# Designing a minibinder against an ASCH domain-containing protein

Target, an ASCH domain-containing protein: MKDRIKFNDAMLAAVMDGRKTQTRRPIEPQPKVTEEELRKLGAWQEGYTLSEQVCSAWRHGFVDVDCPYGEIGDIINVADKDGNIKGKIEITDVWLQQVNDISESDAKAEGFDGKLNSCTSDFAAVWIGVYGIDSWMNNDWVWVIEFKKAS

Starting binder: MTEKEKRLQKTLDTLLEINKEQQKEIKAAGGYNPELDRTYVEIEYLTDEIIRIPRLNVEATIDAIELYLQ

All structures and outcomes here are computed rather than measured, and real binding may differ.

## Trial 1: Glu66 to Gln

The replacement is Glu66 to Gln in the binder's second helix, where the glutamate has no lasting contact with the target. The Gln66 variant shows better predicted binding and becomes the parent sequence. Glutamine makes no lasting contact either. Removing a negative charge may help indirectly, but the contacts do not explain the gain.

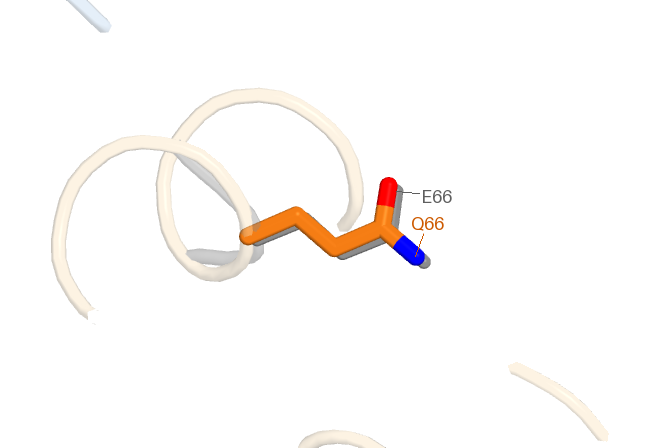
Glu66 to Gln, with the old side chain gray and the new one orange; target residues, blue in close-ups, are too distant to appear here. Throughout, dashed lines are the polar contacts of just the one model drawn; the text counts only contacts that most of the models share.

## Trial 2: Tyr32 to Glu and Asp63 to Asn

Tyr32 to Glu alters a binder loop residue that does not engage the target. Asp63 to Asn alters a second-helix residue that lies against target Leu116, Asn117 and Ser121, hydrogen bonding to the asparagine and serine. With both replacements, this binder is predicted to grip the target about the same, so the parent sequence stays.

Asn63 keeps only Ser121. Elsewhere, binder Asn57 gains a hydrogen bond to target Thr120, and several packing contacts come and go. The bond to Asn117 may be dispensable, or the gains may offset its loss.

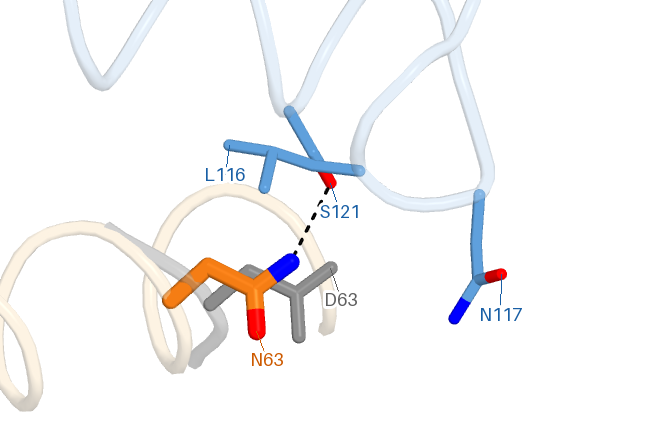
Asp63 to Asn, with target Leu116, Asn117 and Ser121.

## Trial 3: Glu59 to Asp and Leu67 to Val

Glu59 to Asp and Leu67 to Val shorten side chains in the binder's second helix that graze target Ser121 and Ala125, respectively. Here the pair keeps predicted binding steady and is not carried forward.

Asp59 still grazes Ser121, and Val67 rests against target Leu116. Binder Tyr40 loses its contact with target Thr49 and its hydrogen bond to target Asp101, which suggests that neither is essential.

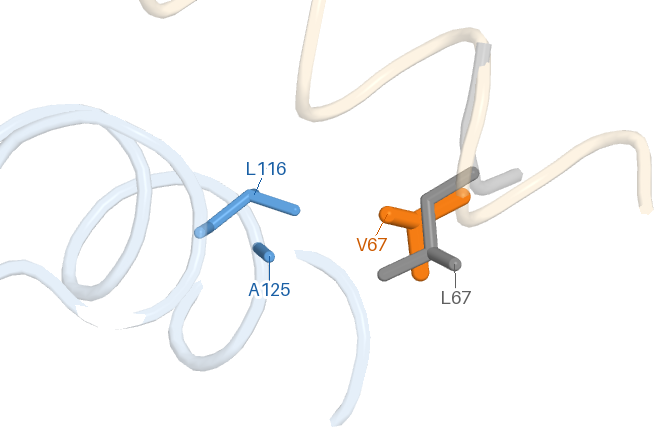
Leu67 to Val, with target Leu116 and Ala125.

## Trial 4: Ile53 to Asn

Ile53 to Asn falls in the binder's second strand, where the isoleucine only brushes target Asn100 and Met137. Note: this replacement is expected to weaken the complex greatly, and the parent sequence keeps Ile53.

The variant cannot be placed reliably on the target, so its contacts are unknown. Since isoleucine contributes so little directly, it probably supports the binder's fold. Its branched, nonpolar side chain suits a strand far better than polar asparagine does.

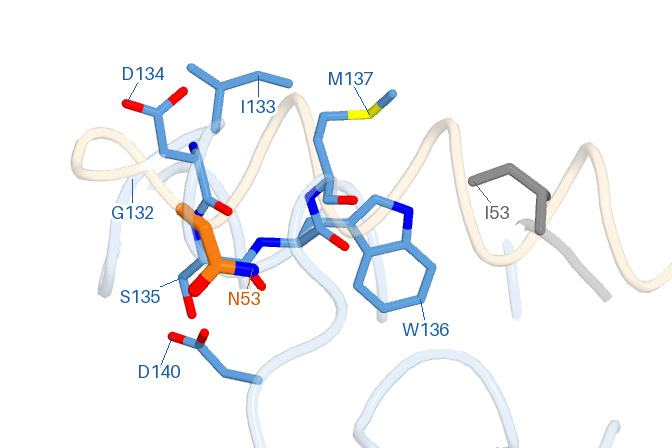
Ile53 to Asn, laid onto the parent's pose, near target residues including Ile133, Trp136 and Met137.

## Trial 5: Asn57 to Gln

Asn57 to Gln lengthens a binder loop residue that hydrogen bonds to the backbone of target Asn100 and Ile102 and leans on target Thr120. The sequence containing Gln57 is predicted to bind more tightly and becomes the parent sequence.

Glutamine preserves the backbone bonds and now lies against Asn100, while binder Tyr40 loses touch with target Thr49. The extra methylene may let the same amide group reach the target backbone in a more comfortable geometry.

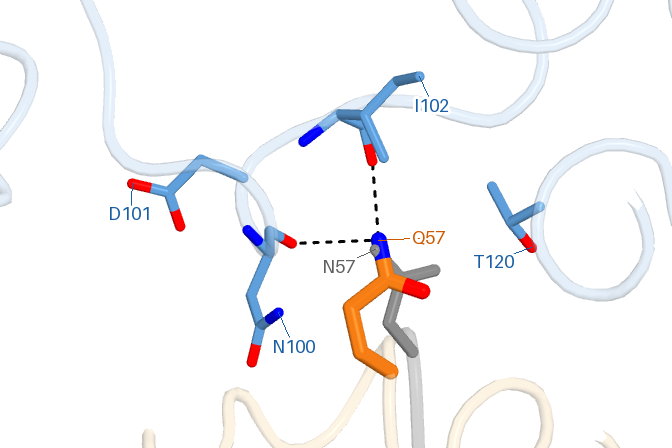
Asn57 to Gln, with target Asn100, Asp101, Ile102 and Thr120.

## Trial 6: Thr11 to Val and Thr39 to Lys

Thr11 to Val changes a residue in the binder's first helix that skims target Met137, and Thr39 to Lys changes a loop residue with no regular target partner. The double variant shows essentially unchanged predicted binding and is set aside.

Neither new side chain adds a contact. Binder Leu8 and Leu67 gain packing against target Met137 and Ala125, while binder Ala60 and Ala64 lose it against target Ser121 and Ala124. These shifts may cancel out.

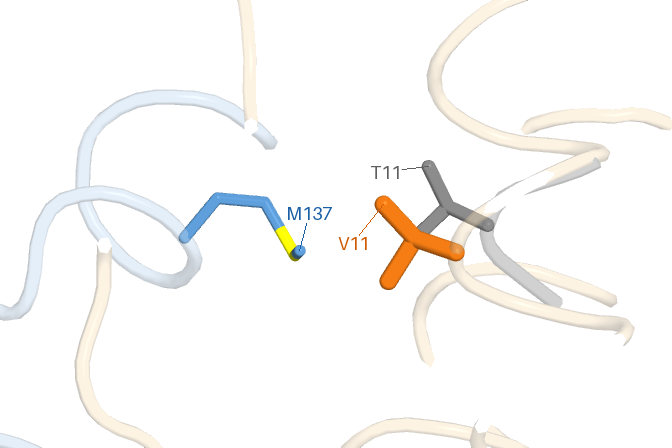
Thr11 to Val, with target Met137.

## Trial 7: Ile51 to Leu

Ile51 to Leu affects a residue in the binder's second strand that rests on target Met137. With Leu51, this binder is expected to grip the target worse, so Ile51 stays.

Leucine also reaches Met137, so the contacts alone do not explain the loss. The side chains are equal in size but branch at different carbons, and isoleucine may better support the strand or fit the methionine.

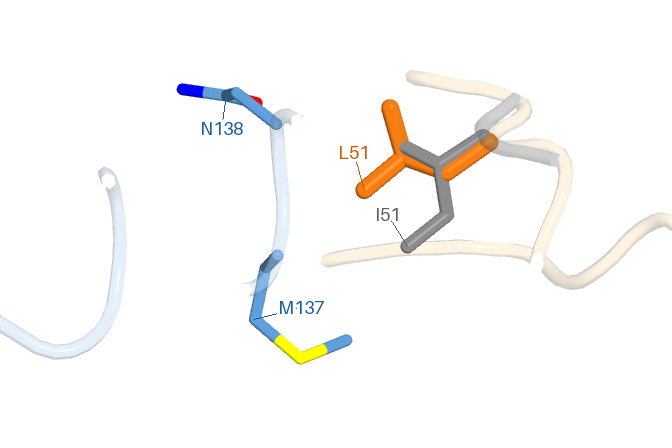
Ile51 to Leu, with target Met137 and Asn138.

## Trial 8: Lys4 to Glu and Leu67 to Ala

This trial combines Lys4 to Glu in the binder's first helix with Leu67 to Ala in its second. In the parent sequence, Lys4 forms a salt bridge with target Asp134, and Leu67 sits against target Leu116. Here the replacements keep modelled binding about level, and neither is retained.

Glu4 loses the salt bridge, and Ala67 only grazes target Ala125. Neither original contact seems critical, perhaps because water competes effectively with salt bridges at a protein's surface.

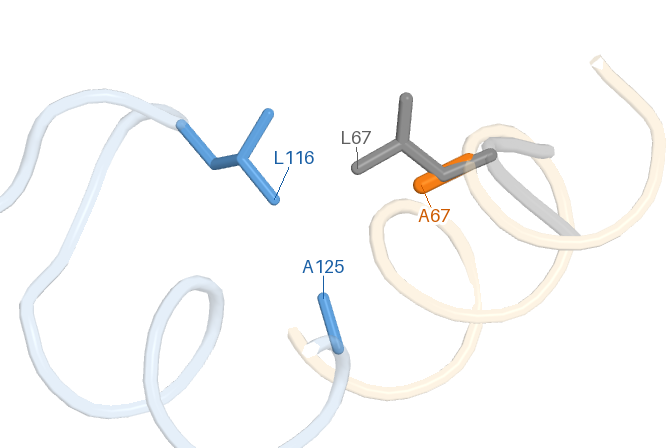
Leu67 to Ala, with target Leu116 and Ala125.

## Trial 9: Glu25 to Ala

Glu25 to Ala lies in the binder's first helix, at a position without persistent target contact. Note: the replacement is expected to leave the strength of the complex about unchanged, and the parent sequence stands. Alanine also stays clear of the target, and it probably maintains the helix as well as glutamate does.

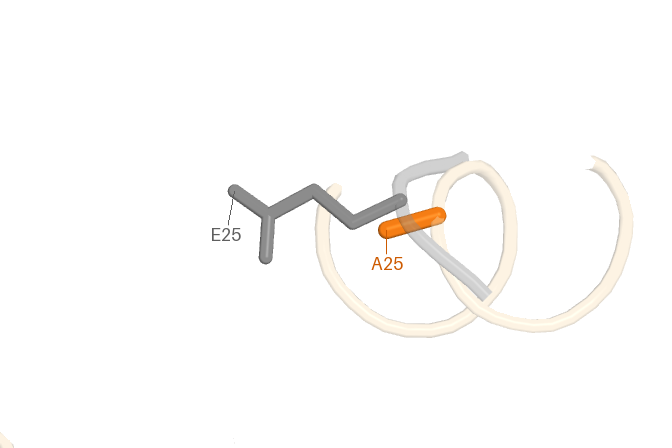
Glu25 to Ala, with no target residue close enough to draw.

## Trial 10: Tyr32 to Asp

Tyr32 to Asp returns to the binder loop position from trial 2, where tyrosine has no target partner. The sequence containing Asp32 is predicted to bind with much the same tightness and is not adopted. Aspartate finds no partner either. As with glutamate earlier, the charge is probably tolerated because this position lies outside the interface.

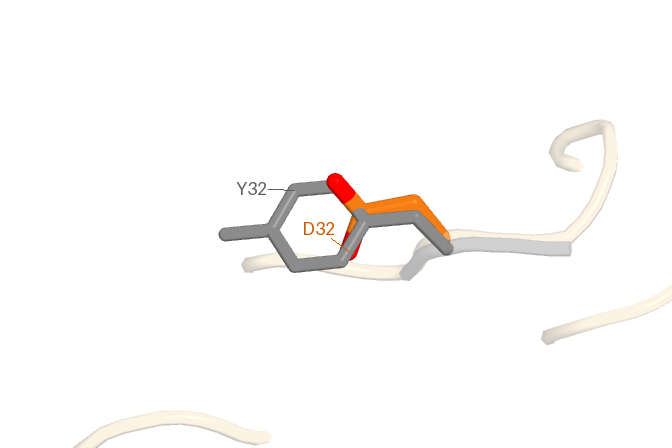
Tyr32 to Asp, with no target residue near enough to show.

## Trial 11: Arg38 to Gly

Arg38 to Gly removes a binder loop side chain that hydrogen bonds to the backbone of target Gly47 and forms a salt bridge with target Glu52. The Gly38 variant shows poorer predicted binding, so Arg38 remains.

Glycine holds no part of the target. The likely cost is the loss of arginine's long, positively charged side chain, which can serve a carbonyl and a carboxylate together. A more flexible loop may add to the penalty.

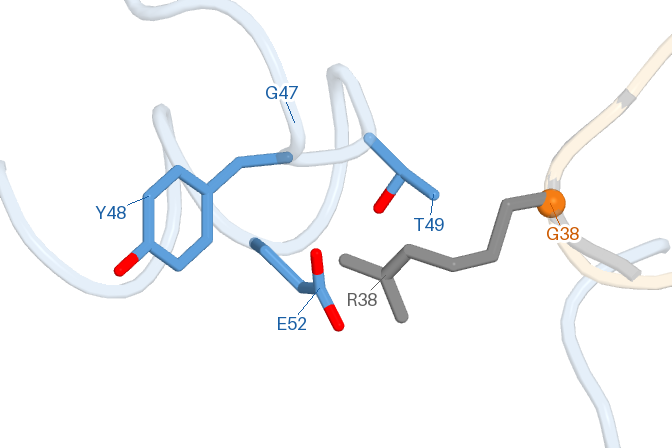
Arg38 to Gly, with target Gly47, Tyr48, Thr49 and Glu52.

## Trial 12: Thr61 to Ile and Ile65 to Phe

Thr61 to Ile and Ile65 to Phe sit a turn apart in the binder's second helix. Both original residues press against target Met137, and Thr61 hydrogen bonds to target Trp136. With this pair, the binder is predicted to grip the target far worse, and the parent sequence is kept.

Ile61 touches Trp136 and Met137 but cannot form the hydrogen bond. Phe65 contacts target Ile133 as well as Met137. Despite the added nonpolar contact, the missing hydroxyl or crowding by larger side chains may spoil the fit; the trial does not separate these possibilities.

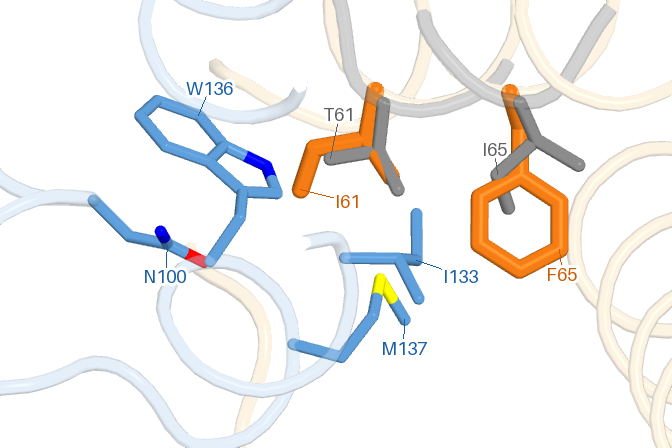
Thr61 to Ile and Ile65 to Phe, with target Asn100, Ile133, Trp136 and Met137.

## Trial 13: Tyr45 to Met and Glu59 to Thr

Tyr45 to Met changes a residue in the binder's first strand that hydrogen bonds to target Asp134 and lies on target Met137. Glu59 to Thr changes a second-helix residue that skims target Ser121. Here the pair lowers predicted binding sharply and is dropped.

Met45 has no lasting target contact, whereas Thr59 skims Ser121 as before, and packing shifts along the second helix. Losing the tyrosine's ring and hydroxyl is the more plausible cause, though neither replacement is tested alone.

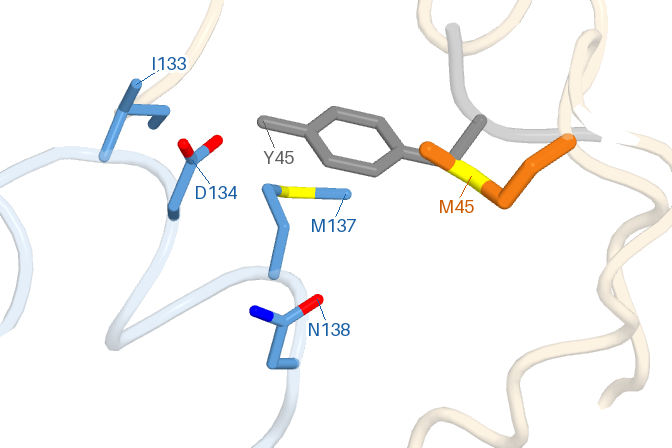
Tyr45 to Met, with target Ile133, Asp134, Met137 and Asn138.

## Trial 14: Glu49 to Leu and Leu67 to Met

Glu49 to Leu alters a residue in the binder's second strand that brushes target Asn138, and Leu67 to Met alters the helix residue resting on target Leu116. Note: together they are expected to weaken the complex greatly, so neither is kept.

No dependable bound arrangement emerges, leaving no contacts to interpret. The earlier tolerance of valine and alanine at position 67 casts suspicion on Leu49, but methionine could behave differently.

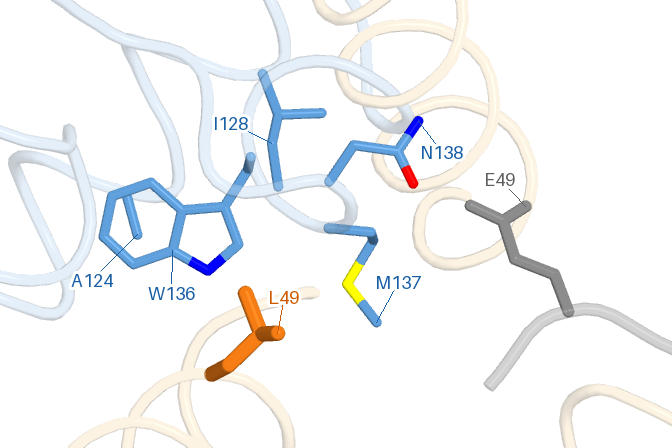
Glu49 to Leu, with the variant laid onto the parent's pose and target residues including Trp136, Met137 and Asn138.

## Trial 15: Glu49 to Leu and Gln57 to Ser

Glu49 to Leu, beside target Asn138, is now paired with Gln57 to Ser, which shortens the binder side chain bonded to the backbone of target Asn100 and Ile102. The sequence containing both is predicted to bind far more loosely, and the parent sequence stays.

Again the binder's placement is uncertain. Leu49 is common to this trial and the preceding one, hinting that Glu49 matters more than its light contact suggests. However, serine may also be too short to reach the target backbone, so the cause is unresolved.

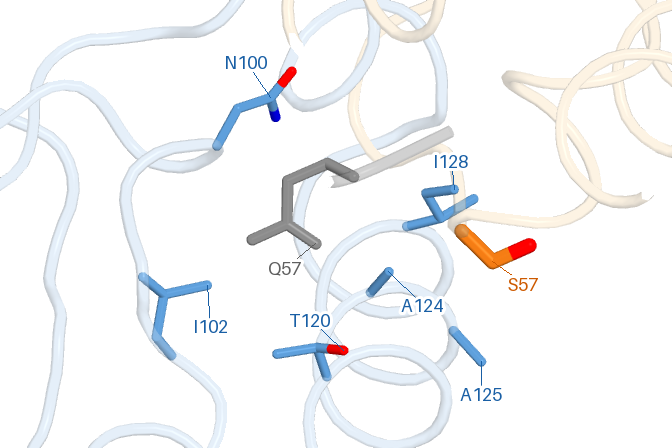
Gln57 to Ser, with the variant laid onto the parent's pose and target residues including Asn100, Ile102 and Thr120.

## Trial 16: Thr11 to Val and Ile43 to Leu

Thr11 to Val, at the binder helix position that skims target Met137, is combined with Ile43 to Leu, at a first-strand position with no regular target contact. The double variant shows better predicted binding and becomes the parent sequence.

Val11 still only skims Met137, and Leu43 stays off the target. The packing shifts of trial 6 recur, including binder Leu8 reaching Met137, and binder Tyr45 now also lies against target Asp134. Subtle repacking within the binder may present these residues better. Val11 gives no gain alongside Lys39 in trial 6, but Leu43 is never tested alone, so the credit belongs to the pair.

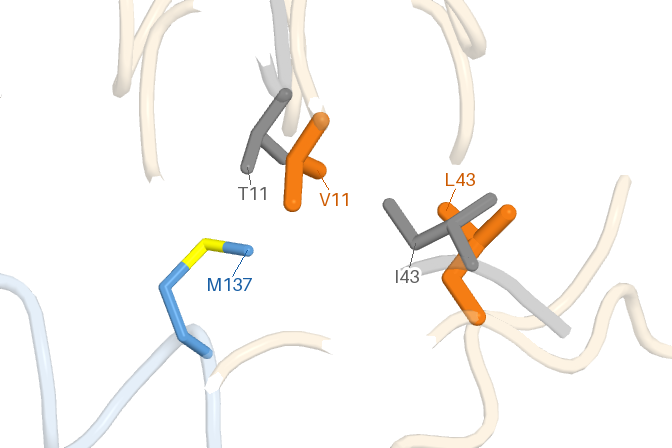
Thr11 to Val and Ile43 to Leu, with target Met137.

## Trial 17: Leu67 to Val

Leu67 to Val trims a residue in the binder's second helix that now contacts target Ala125 and Ile128. With Val67, this binder is expected to grip the target about the same, and Leu67 is retained.

Valine keeps only Ile128. Binder Ala64 regains target Ala124, while binder Gln57 loses a contact it has with target Thr120 in this parent. As in trials 3 and 8, a smaller nonpolar side chain seems sufficient here.

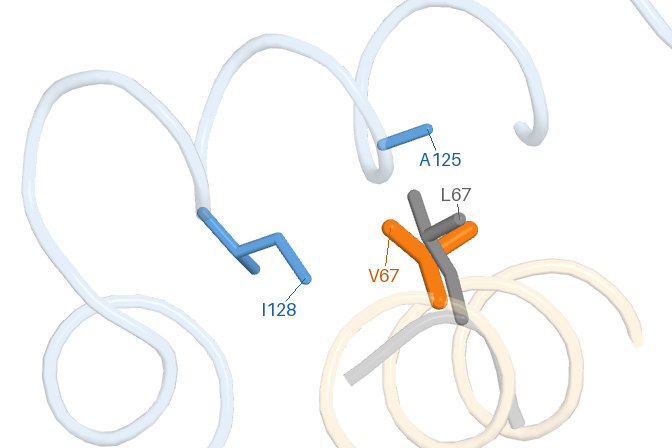
Leu67 to Val, with target Ala125 and Ile128.

## Trial 18: Tyr45 to Glu and Gln57 to His

Tyr45 to Glu replaces the binder strand residue that engages target Asp134 and Met137. Gln57 to His replaces the loop residue that bonds to the backbone of target Asn100 and Ile102 and touches target Thr120. Here the pair lowers computed binding steeply and is not carried forward.

Glu45 makes no lasting contact, possibly because Asp134 repels it. His57 keeps a backbone hydrogen bond with Asn100 and still touches Thr120, but loses Ile102. The binder shifts on the target, gaining some nonpolar contacts while its Arg38 lets go of target Gly47 and Glu52. Either replacement, or both, could drive the loss.

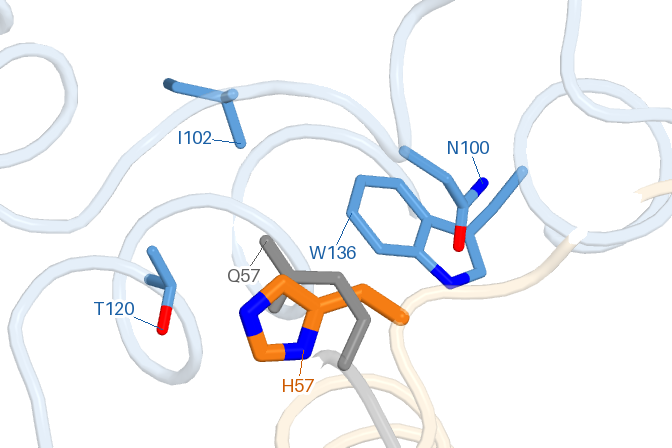
Gln57 to His, with target Asn100, Ile102, Thr120 and Trp136.

## The resulting design

The best design is the sequence from trial 16, which carries Thr11 to Val, Ile43 to Leu, Asn57 to Gln and Glu66 to Gln. Its predicted binding is far better than that of the starting binder, and its interface is modelled with confidence.

Final binder: MTEKEKRLQKVLDTLLEINKEQQKEIKAAGGYNPELDRTYVELEYLTDEIIRIPRLQVEATIDAIQLYLQ

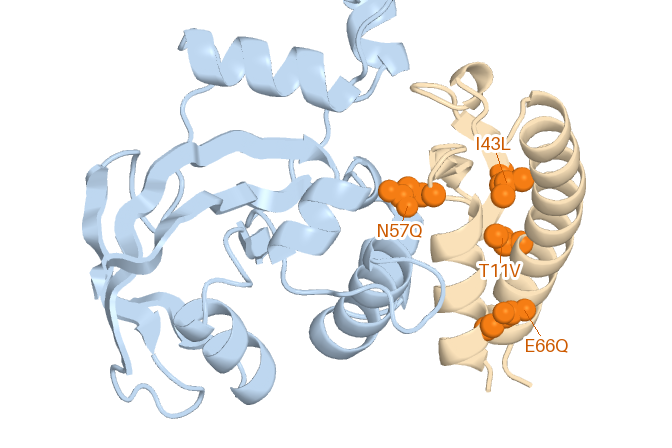
The final complex, with the target pale blue, the binder pale orange and the side chains that differ from the start as orange spheres.

## What this target wants from a binder

The predictions favor a closely fitted, largely nonpolar surface around target Met137, formed by binder Leu8, Tyr45, Ile51, Thr61 and Ile65. Shape appears to matter, since even leucine at position 51 does worse than isoleucine. Paired replacements suggest keeping tyrosine at 45 and threonine at 61, which hydrogen bond to target Asp134 and Trp136, and avoiding extra bulk at 65.

Beyond that patch, the predictions favor long polar side chains that reach the target backbone: glutamine at binder position 57 for target Asn100 and Ile102, and arginine at 38 for target Gly47 and the charge of Glu52. Binder positions 4, 25, 32, 63 and 67 appear more forgiving, each accepting at least one replacement with little net effect.

Residues with little or no target contact also count. The predictions favor binder Gln66 and the combination of Val11 with Leu43. They disfavor polar asparagine in place of Ile53 and, less certainly, leucine in place of Glu49.